# Side-chain changes in a minibinder against Mini-ribonuclease 3

The target was Mini-ribonuclease 3 from Bacillota.

Target sequence: MNTDCDNHSRVQGLAPITPLVKKPNEMPGLALAYMGDAVWEMFVRQHLLCKGEMQPNRLHKYATHYVKAKSQADVLHYLTESLSEEELAVVKRGRNAKSGSTPKNGDIIDYRYATGFESLLGYLYLHGRFDRLQELASRSIEWLESQDN

Starting binder: MTFYERTMERLYRKAQRLAEFFRRKGIKAADKAIERFMERMRDLKERFFGDPKLTDAQKRSIINEARRATLDFRFEADDIEEEAERRRRGGGNQ

Computed backbone of the complex, before any changes:
Amino acid sequence: MNTDCDNHSRVQGLAPITPLVKKPNEMPGLALAYMGDAVWEMFVRQHLLCKGEMQPNRLHKYATHYVKAKSQADVLHYLTESLSEEELAVVKRGRNAKSGSTPKNGDIIDYRYATGFESLLGYLYLHGRFDRLQELASRSIEWLESQDN
Amino acid sequence: MTFYERTMERLYRKAQRLAEFFRRKGIKAADKAIERFMERMRDLKERFFGDPKLTDAQKRSIINEARRATLDFRFEADDIEEEAERRRRGGGNQ
Repeated sequence: MNTDCDNHSRVQGLAPITPLVKKPNEMPGLALAYMGDAVWEMFVRQHLLCKGEMQPNRLHKYATHYVKAKSQADVLHYLTESLSEEELAVVKRGRNAKSGSTPKNGDIIDYRYATGFESLLGYLYLHGRFDRLQELASRSIEWLESQDN
Repeated sequence: MTFYERTMERLYRKAQRLAEFFRRKGIKAADKAIERFMERMRDLKERFFGDPKLTDAQKRSIINEARRATLDFRFEADDIEEEAERRRRGGGNQ
């Protein structure tokens, strides 16, 4: 198996089209989570398509399992032992961020940790830590699928 | 020892180290949080090792409860520390 079939895909991520005006370390948790929501969804959609699911209704249905707050919170807790102090601080910023509303029916703790998870992914993406991002995303998806039995 | 058993033991030892880290800071307000955290971790360890009939799914659930308890405690202890620092720095007014 050749792991270097694309020499630039592992070290070159998507550079921002517009230069950042603020370092990711200085961004609010909700801004990081805004980005992380898109980043996580990208990995999930790519994963489902690569597994061969092509029907839009099924793609949407299956993606919900990965993107719902409980799944994101559970994944974050699974990842915790692998996170650096820097990464844990980012999780805390997202988990502590105040939104304009919170779900009335949902588990507020799950919602807050899901935001922490998204903040972490957004941070890694904006900071250009793409190898780390891929590692965590892959482990997250793999772990979630191991819970289905 | 199985993977789940090694994982649970590692999580418990990590919890002990985390609790000791915050104890050494000497912040009185954190004492109750440390005590409750370690009580929860002991309970989880006892549930994990005390029931030989646990399924793999149940073992994974207990392990994830331990991970959550640890992160909850870490963030709670950080908040207590920040509050103690803020009171020390902001004691004056006028």

All structures and binding changes described here were predicted by a model, not measured.

## Around target Tyr113 and Glu81

The first step modified the binder through p.Leu11Tyr + p.Asp72Tyr, and its predicted affinity fell sharply. In the starting binder, Leu11 on helix 1 rested against target Glu81, while Asp72 on helix 3 lay against target Tyr113 and hydrogen-bonded to it. The variant could not be placed reliably on the target. Either new ring may have been too bulky, but the pair did not show which. The starting design remained the current lead.

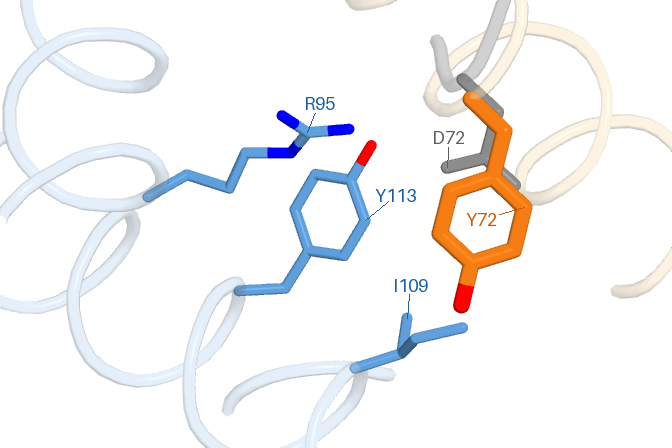
Binder p.Asp72Tyr overlaid on the earlier pose, with the old side chain gray, the new one orange and target Arg95, Ile109 and Tyr113 blue. Each close-up shows one of several predicted models, with close polar atoms joined by dashes; the text counts only contacts that most of the models share.

Against the current lead, the p.Asp72Ile variant won on predicted affinity. Isoleucine gave up the hydrogen bond to target Tyr113 but still packed against that residue, and binder Asn64 gained a hydrogen bond to target Gln147. A carboxylate is costly to strip of water, so a compact hydrophobic group probably suited the aromatic surface better. This variant became the current lead.

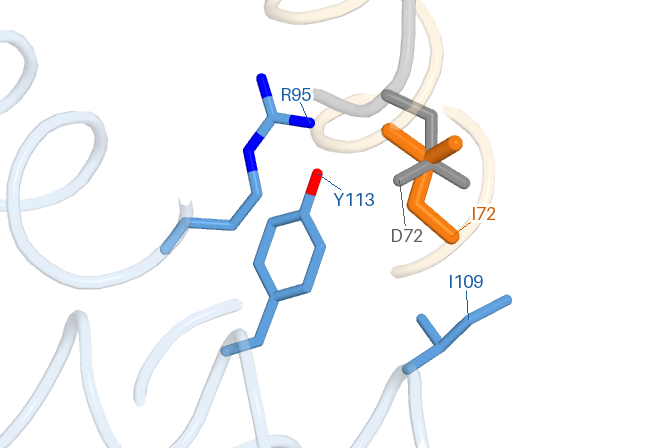
Binder p.Asp72Ile beside target Arg95, Ile109 and Tyr113.

## The polar rim and nearby binder surface

After p.Arg60Tyr + p.Glu82Gln, modelled binding deteriorated badly. These binder positions lay toward opposite ends of helix 3. Arg60 had touched target Gln147 and hydrogen-bonded to the backbone of target Asn149, while Glu82 had formed a salt bridge with target Lys92. No dependable complex emerged for the variant. Removing both charges may have loosened both ends of the helix, though their effects could not be separated. Neither mutation was kept.

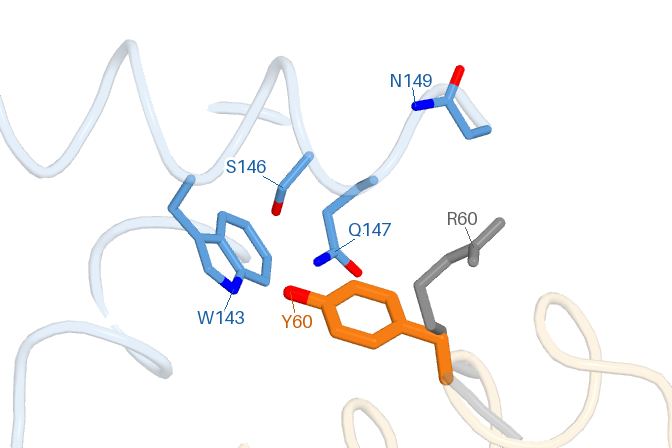
Binder p.Arg60Tyr overlaid on the earlier pose, near target Trp143, Ser146, Gln147 and Asn149.

The outcome of p.Lys14Arg + p.Asp78Glu was a predicted gain in binding. On binder helix 1, Arg14 preserved the packing and salt bridge that lysine had made with target Glu81. On helix 3, Asp78 had only grazed target Lys92, whereas Glu78 formed a salt bridge with it. Glutamate's extra methylene plausibly supplied the missing reach, although neither mutation was tested alone. Both were carried forward alongside Ile72.

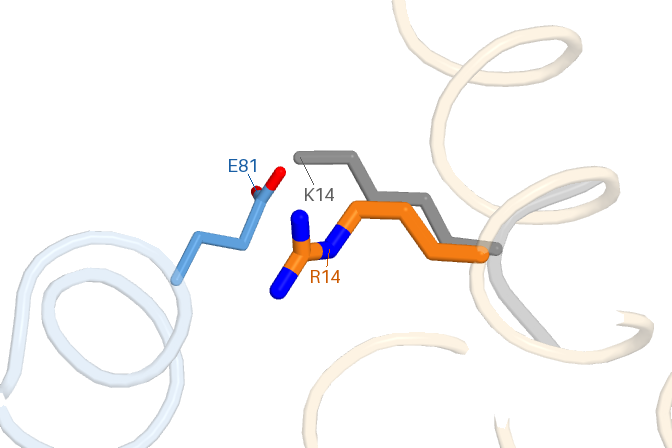
Binder p.Lys14Arg beside target Glu81.

For p.Phe3Glu + p.Ala57Lys, the call was that computed binding went up. Neither binder position 3 on helix 1 nor position 57 on helix 3 had a consistent target contact before or after, so the contacts did not explain the gain. Charged side chains generally suit exposed helix surfaces, which made an indirect effect conceivable. Both mutations joined the current lead.

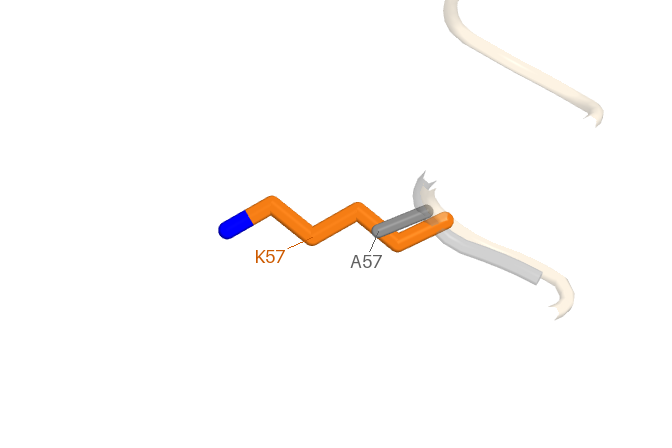
Binder p.Ala57Lys, with no target residue close enough to be drawn.

## The patch around target His77

With p.Leu71Glu + p.Arg74Lys, the binder's expected affinity fell steeply. In the middle of helix 3, Leu71 had nestled against target Leu76, His77 and Tyr113, and Arg74 had paired with target Glu85. The variant's placement was too uncertain to read new contacts from. Burying a charge in leucine's place seemed the likelier problem, but the shorter lysine might also have weakened the salt bridge. The current lead stood.

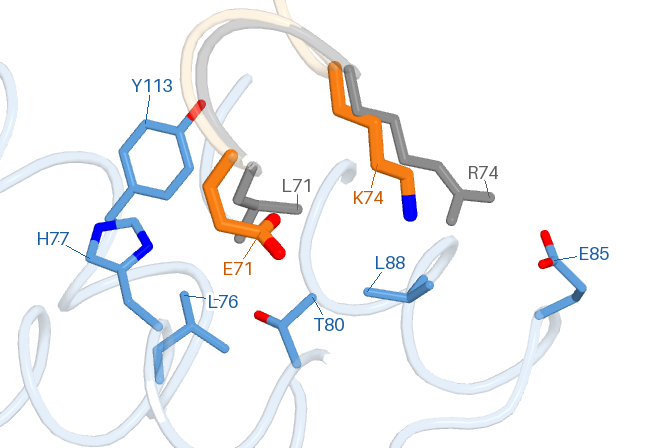
Binder p.Leu71Glu + p.Arg74Lys overlaid on the earlier pose, with target residues including Leu76, His77, Glu85 and Tyr113.

Compared with the current lead, p.Arg67Leu + p.Arg68Met lost heavily on predicted affinity. Binder Arg67, on helix 3, had lain against target His77 and Tyr78, whereas Leu67 touched target His77 and Glu81. Binder Met68 kept arginine's contact with target His77 but lost its salt bridges to target Asp107 and Asp110.

Other contacts shifted too. Binder Asn64 traded its hydrogen bond to target Gln147 for one to the backbone of target Asp74, binder Arg60 gained one to the backbone of target Ser146, and binder Leu71 came away from target His77. The new backbone bonds apparently did not make up for the lost charge pairing and packing, and both mutations were dropped.

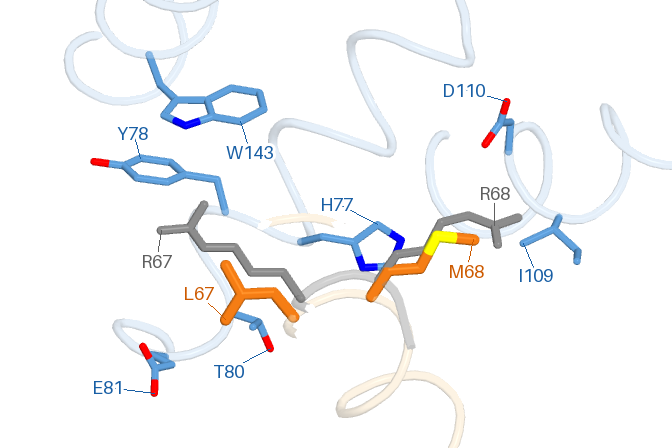
Binder p.Arg67Leu + p.Arg68Met, with target residues including His77, Tyr78, Glu81 and Asp110.

Predicted binding after p.Lys45Arg + p.Arg67Tyr deteriorated. Binder position 45, on helix 2, made no lasting target contact with either side chain. Tyr67 retained the packing against target His77 and Tyr78, and binder Arg60 even added a contact with target Gln147, so the contacts offered no clear explanation. The positive charge at binder position 67 may have mattered near target Glu81, but this step did not isolate it. The current lead was unchanged.

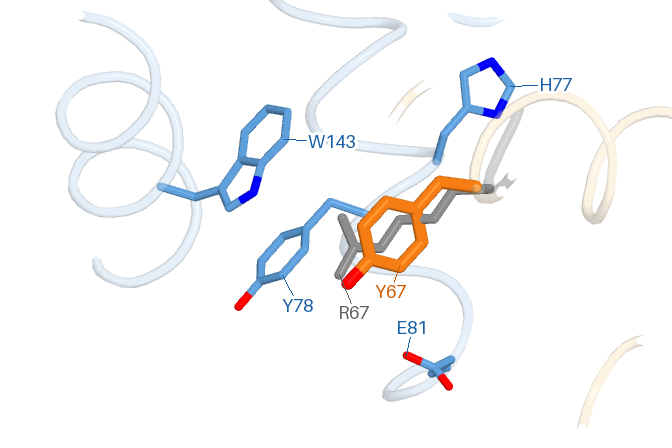
Binder p.Arg67Tyr beside target His77, Tyr78, Glu81 and Trp143.

## Along the central face of binder helix 3

The result of p.Arg67Trp + p.Phe75Glu was a large loss of modelled binding. Binder Arg67 had contacted target His77 and Tyr78, while binder Phe75 had sat among target Val91, Lys92, Arg95 and Tyr113. The model found no convincing arrangement for the variant. It had both traded a flexible cation for a rigid ring and put an acid into a packed site, and either could have hurt. The pair was discarded.

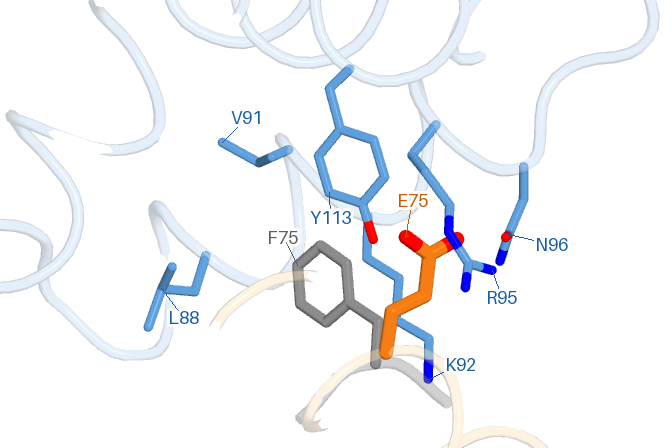
Binder p.Phe75Glu overlaid on the earlier pose, with target residues including Val91, Lys92, Arg95 and Tyr113.

The call on p.Ile72Trp was that predicted binding went far down. Isoleucine had fitted against target Tyr113, but with tryptophan the binder had no well-defined position on the target. This suggested a size limit at binder position 72, consistent with the earlier tyrosine variant: hydrophobicity seemed to help only while the side chain stayed compact. Ile72 was retained.

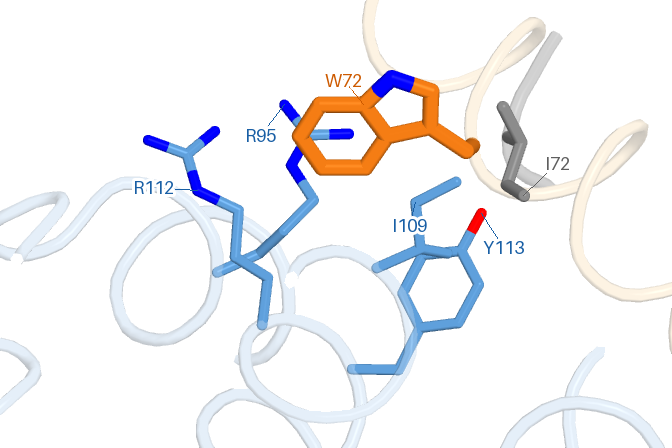
Binder p.Ile72Trp beside target Arg95, Ile109, Arg112 and Tyr113.

When the binder was modified through p.Arg67Ile alone, its computed affinity dropped a long way. Arginine had stretched along target His77 and Tyr78, and the variant gave no trustworthy geometry to compare with that. Since the leucine, tyrosine and tryptophan variants had also lost, each with a second mutation, the site probably favored arginine's combination of length, flexibility and charge. Arg67 stayed.

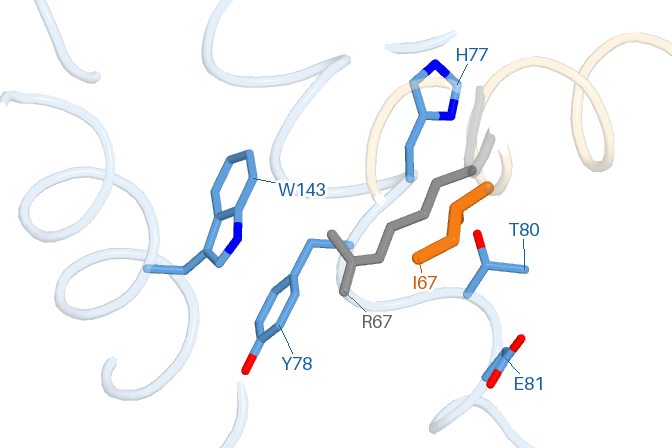
Binder p.Arg67Ile, with target residues including His77, Tyr78 and Glu81.

Set against the current lead, p.Phe75Glu on its own lost by a wide margin on predicted affinity. It removed the ring that had contacted target Val91, Lys92, Arg95 and Tyr113, and no reliable binding mode remained. An acid might look attractive beside lysine and arginine, but their long hydrocarbon stems can also line a nonpolar pocket, as they seemed to here. This mutation, which was not kept, could by itself have accounted for the earlier loss alongside p.Arg67Trp.

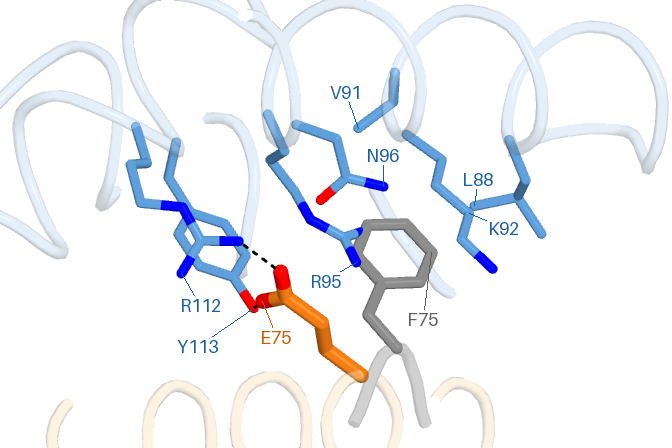
Binder p.Phe75Glu among target residues including Leu88, Val91, Lys92, Arg95 and Tyr113.

Following p.Arg67Ile + p.Phe75Arg, expected binding worsened greatly. The replaced side chains had covered target His77 and Tyr78 and the pocket by target Val91, respectively, and the new complex was too uncertain to interpret. Because p.Arg67Ile had been so damaging alone, this step said little about arginine at binder position 75. The current lead held.

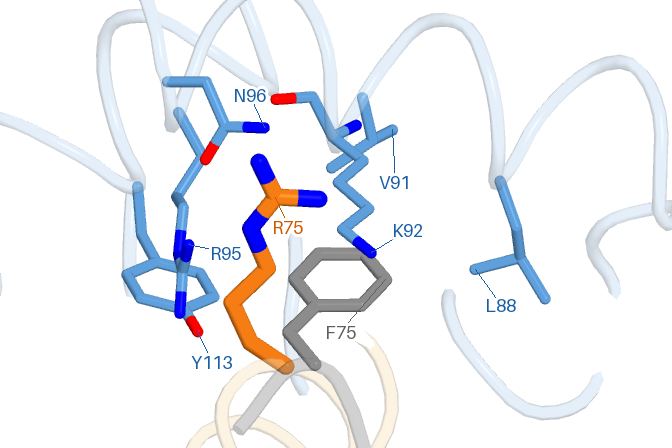
Binder p.Phe75Arg overlaid on the earlier pose, near target Val91, Lys92, Arg95 and Tyr113.

## Binder Leu11 and the helix 3 arginines

The outcome of p.Leu11Arg + p.Arg60Gln was a severe loss of predicted binding. Binder Leu11 only brushed target Glu81 in the current lead, while binder Arg60 hydrogen-bonded to the backbone of target Asn149. The variant did not settle into a credible complex. Glutamine may have been too short to reach that backbone, or arginine at position 11 may have disturbed the binder's own helix packing. Neither was carried forward.

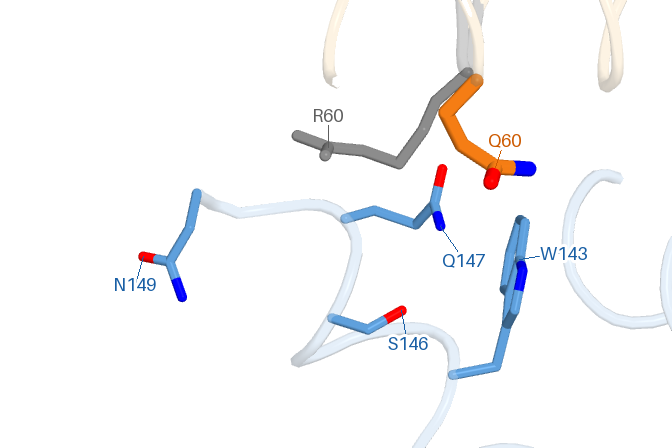
Binder p.Arg60Gln overlaid on the earlier pose, near target Trp143, Ser146, Gln147 and Asn149.

For p.Leu11Met + p.Arg68Val, the verdict was that modelled binding went sharply down. Binder Leu11 had made just a glancing contact with target Glu81, whereas Arg68 had leaned on target His77 and bridged to target Asp107 and Asp110. New contacts could not be assigned with confidence. Short, neutral valine could not have supplied those salt bridges and is a poor helix former, making it the likelier cause, though an unproven one. The pair was rejected.

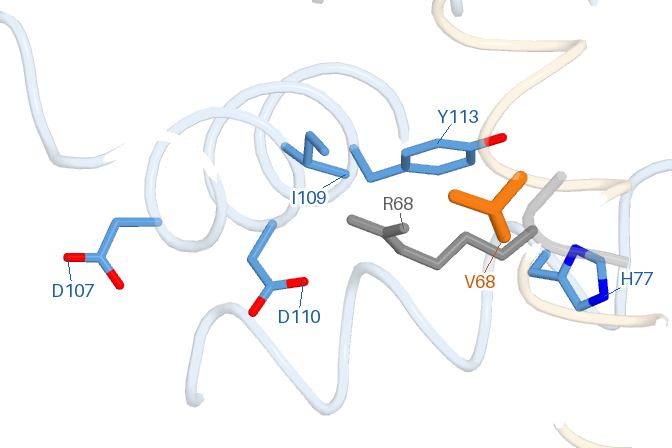
Binder p.Arg68Val, with target residues including His77, Asp107 and Asp110.

## The whole interface

The best design of the series carried p.Phe3Glu + p.Lys14Arg + p.Ala57Lys + p.Asp72Ile + p.Asp78Glu. Its predicted binding was far better than the starting binder's, and its interface was modelled with confidence.

Final binder: MTEYERTMERLYRRAQRLAEFFRRKGIKAADKAIERFMERMRDLKERFFGDPKLTDKQKRSIINEARRATLIFRFEAEDIEEEAERRRRGGGNQ

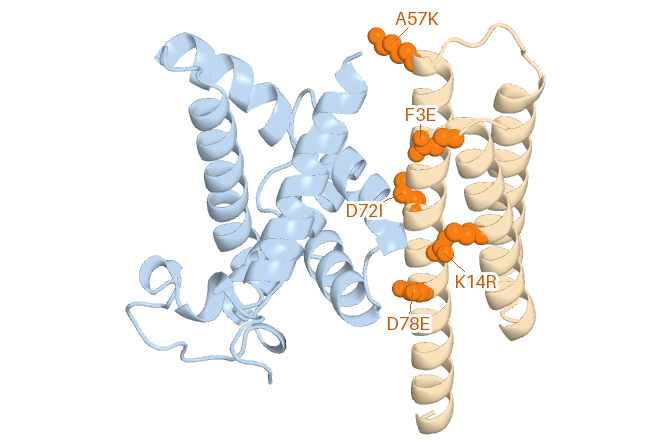
The final complex, with the target pale blue, the binder pale orange and side chains that differ from the start as orange spheres.

The predictions favored an interface carried by binder helix 3, with a nonpolar center of Leu71, Ile72 and Phe75 gathered around target Tyr113. Single mutations gave the clearest evidence, supporting a compact hydrophobe at binder position 72, phenylalanine over an acid at 75, and arginine over isoleucine at 67.

Around that center, the favored design used mostly long, charged side chains. Binder Arg68 paired with target Asp107 and Asp110, binder Arg74 with target Glu85, and binder Glu78 and Asp79 with target Lys92, with Asp79 also reaching target Arg95. Binder Arg60 and Asn64 hydrogen-bonded to the target's C-terminal end, while Arg10 and Arg14 on binder helix 1 met target Glu81.

The predictions argued against large rings at binder position 72, acids in the nonpolar center and the tested replacements of Arg67. Variants altering binder Leu11, Arg60, Arg68, Leu71, Arg74 or Glu82 also fared poorly, but those mutations came only in pairs, so their individual costs remained uncertain.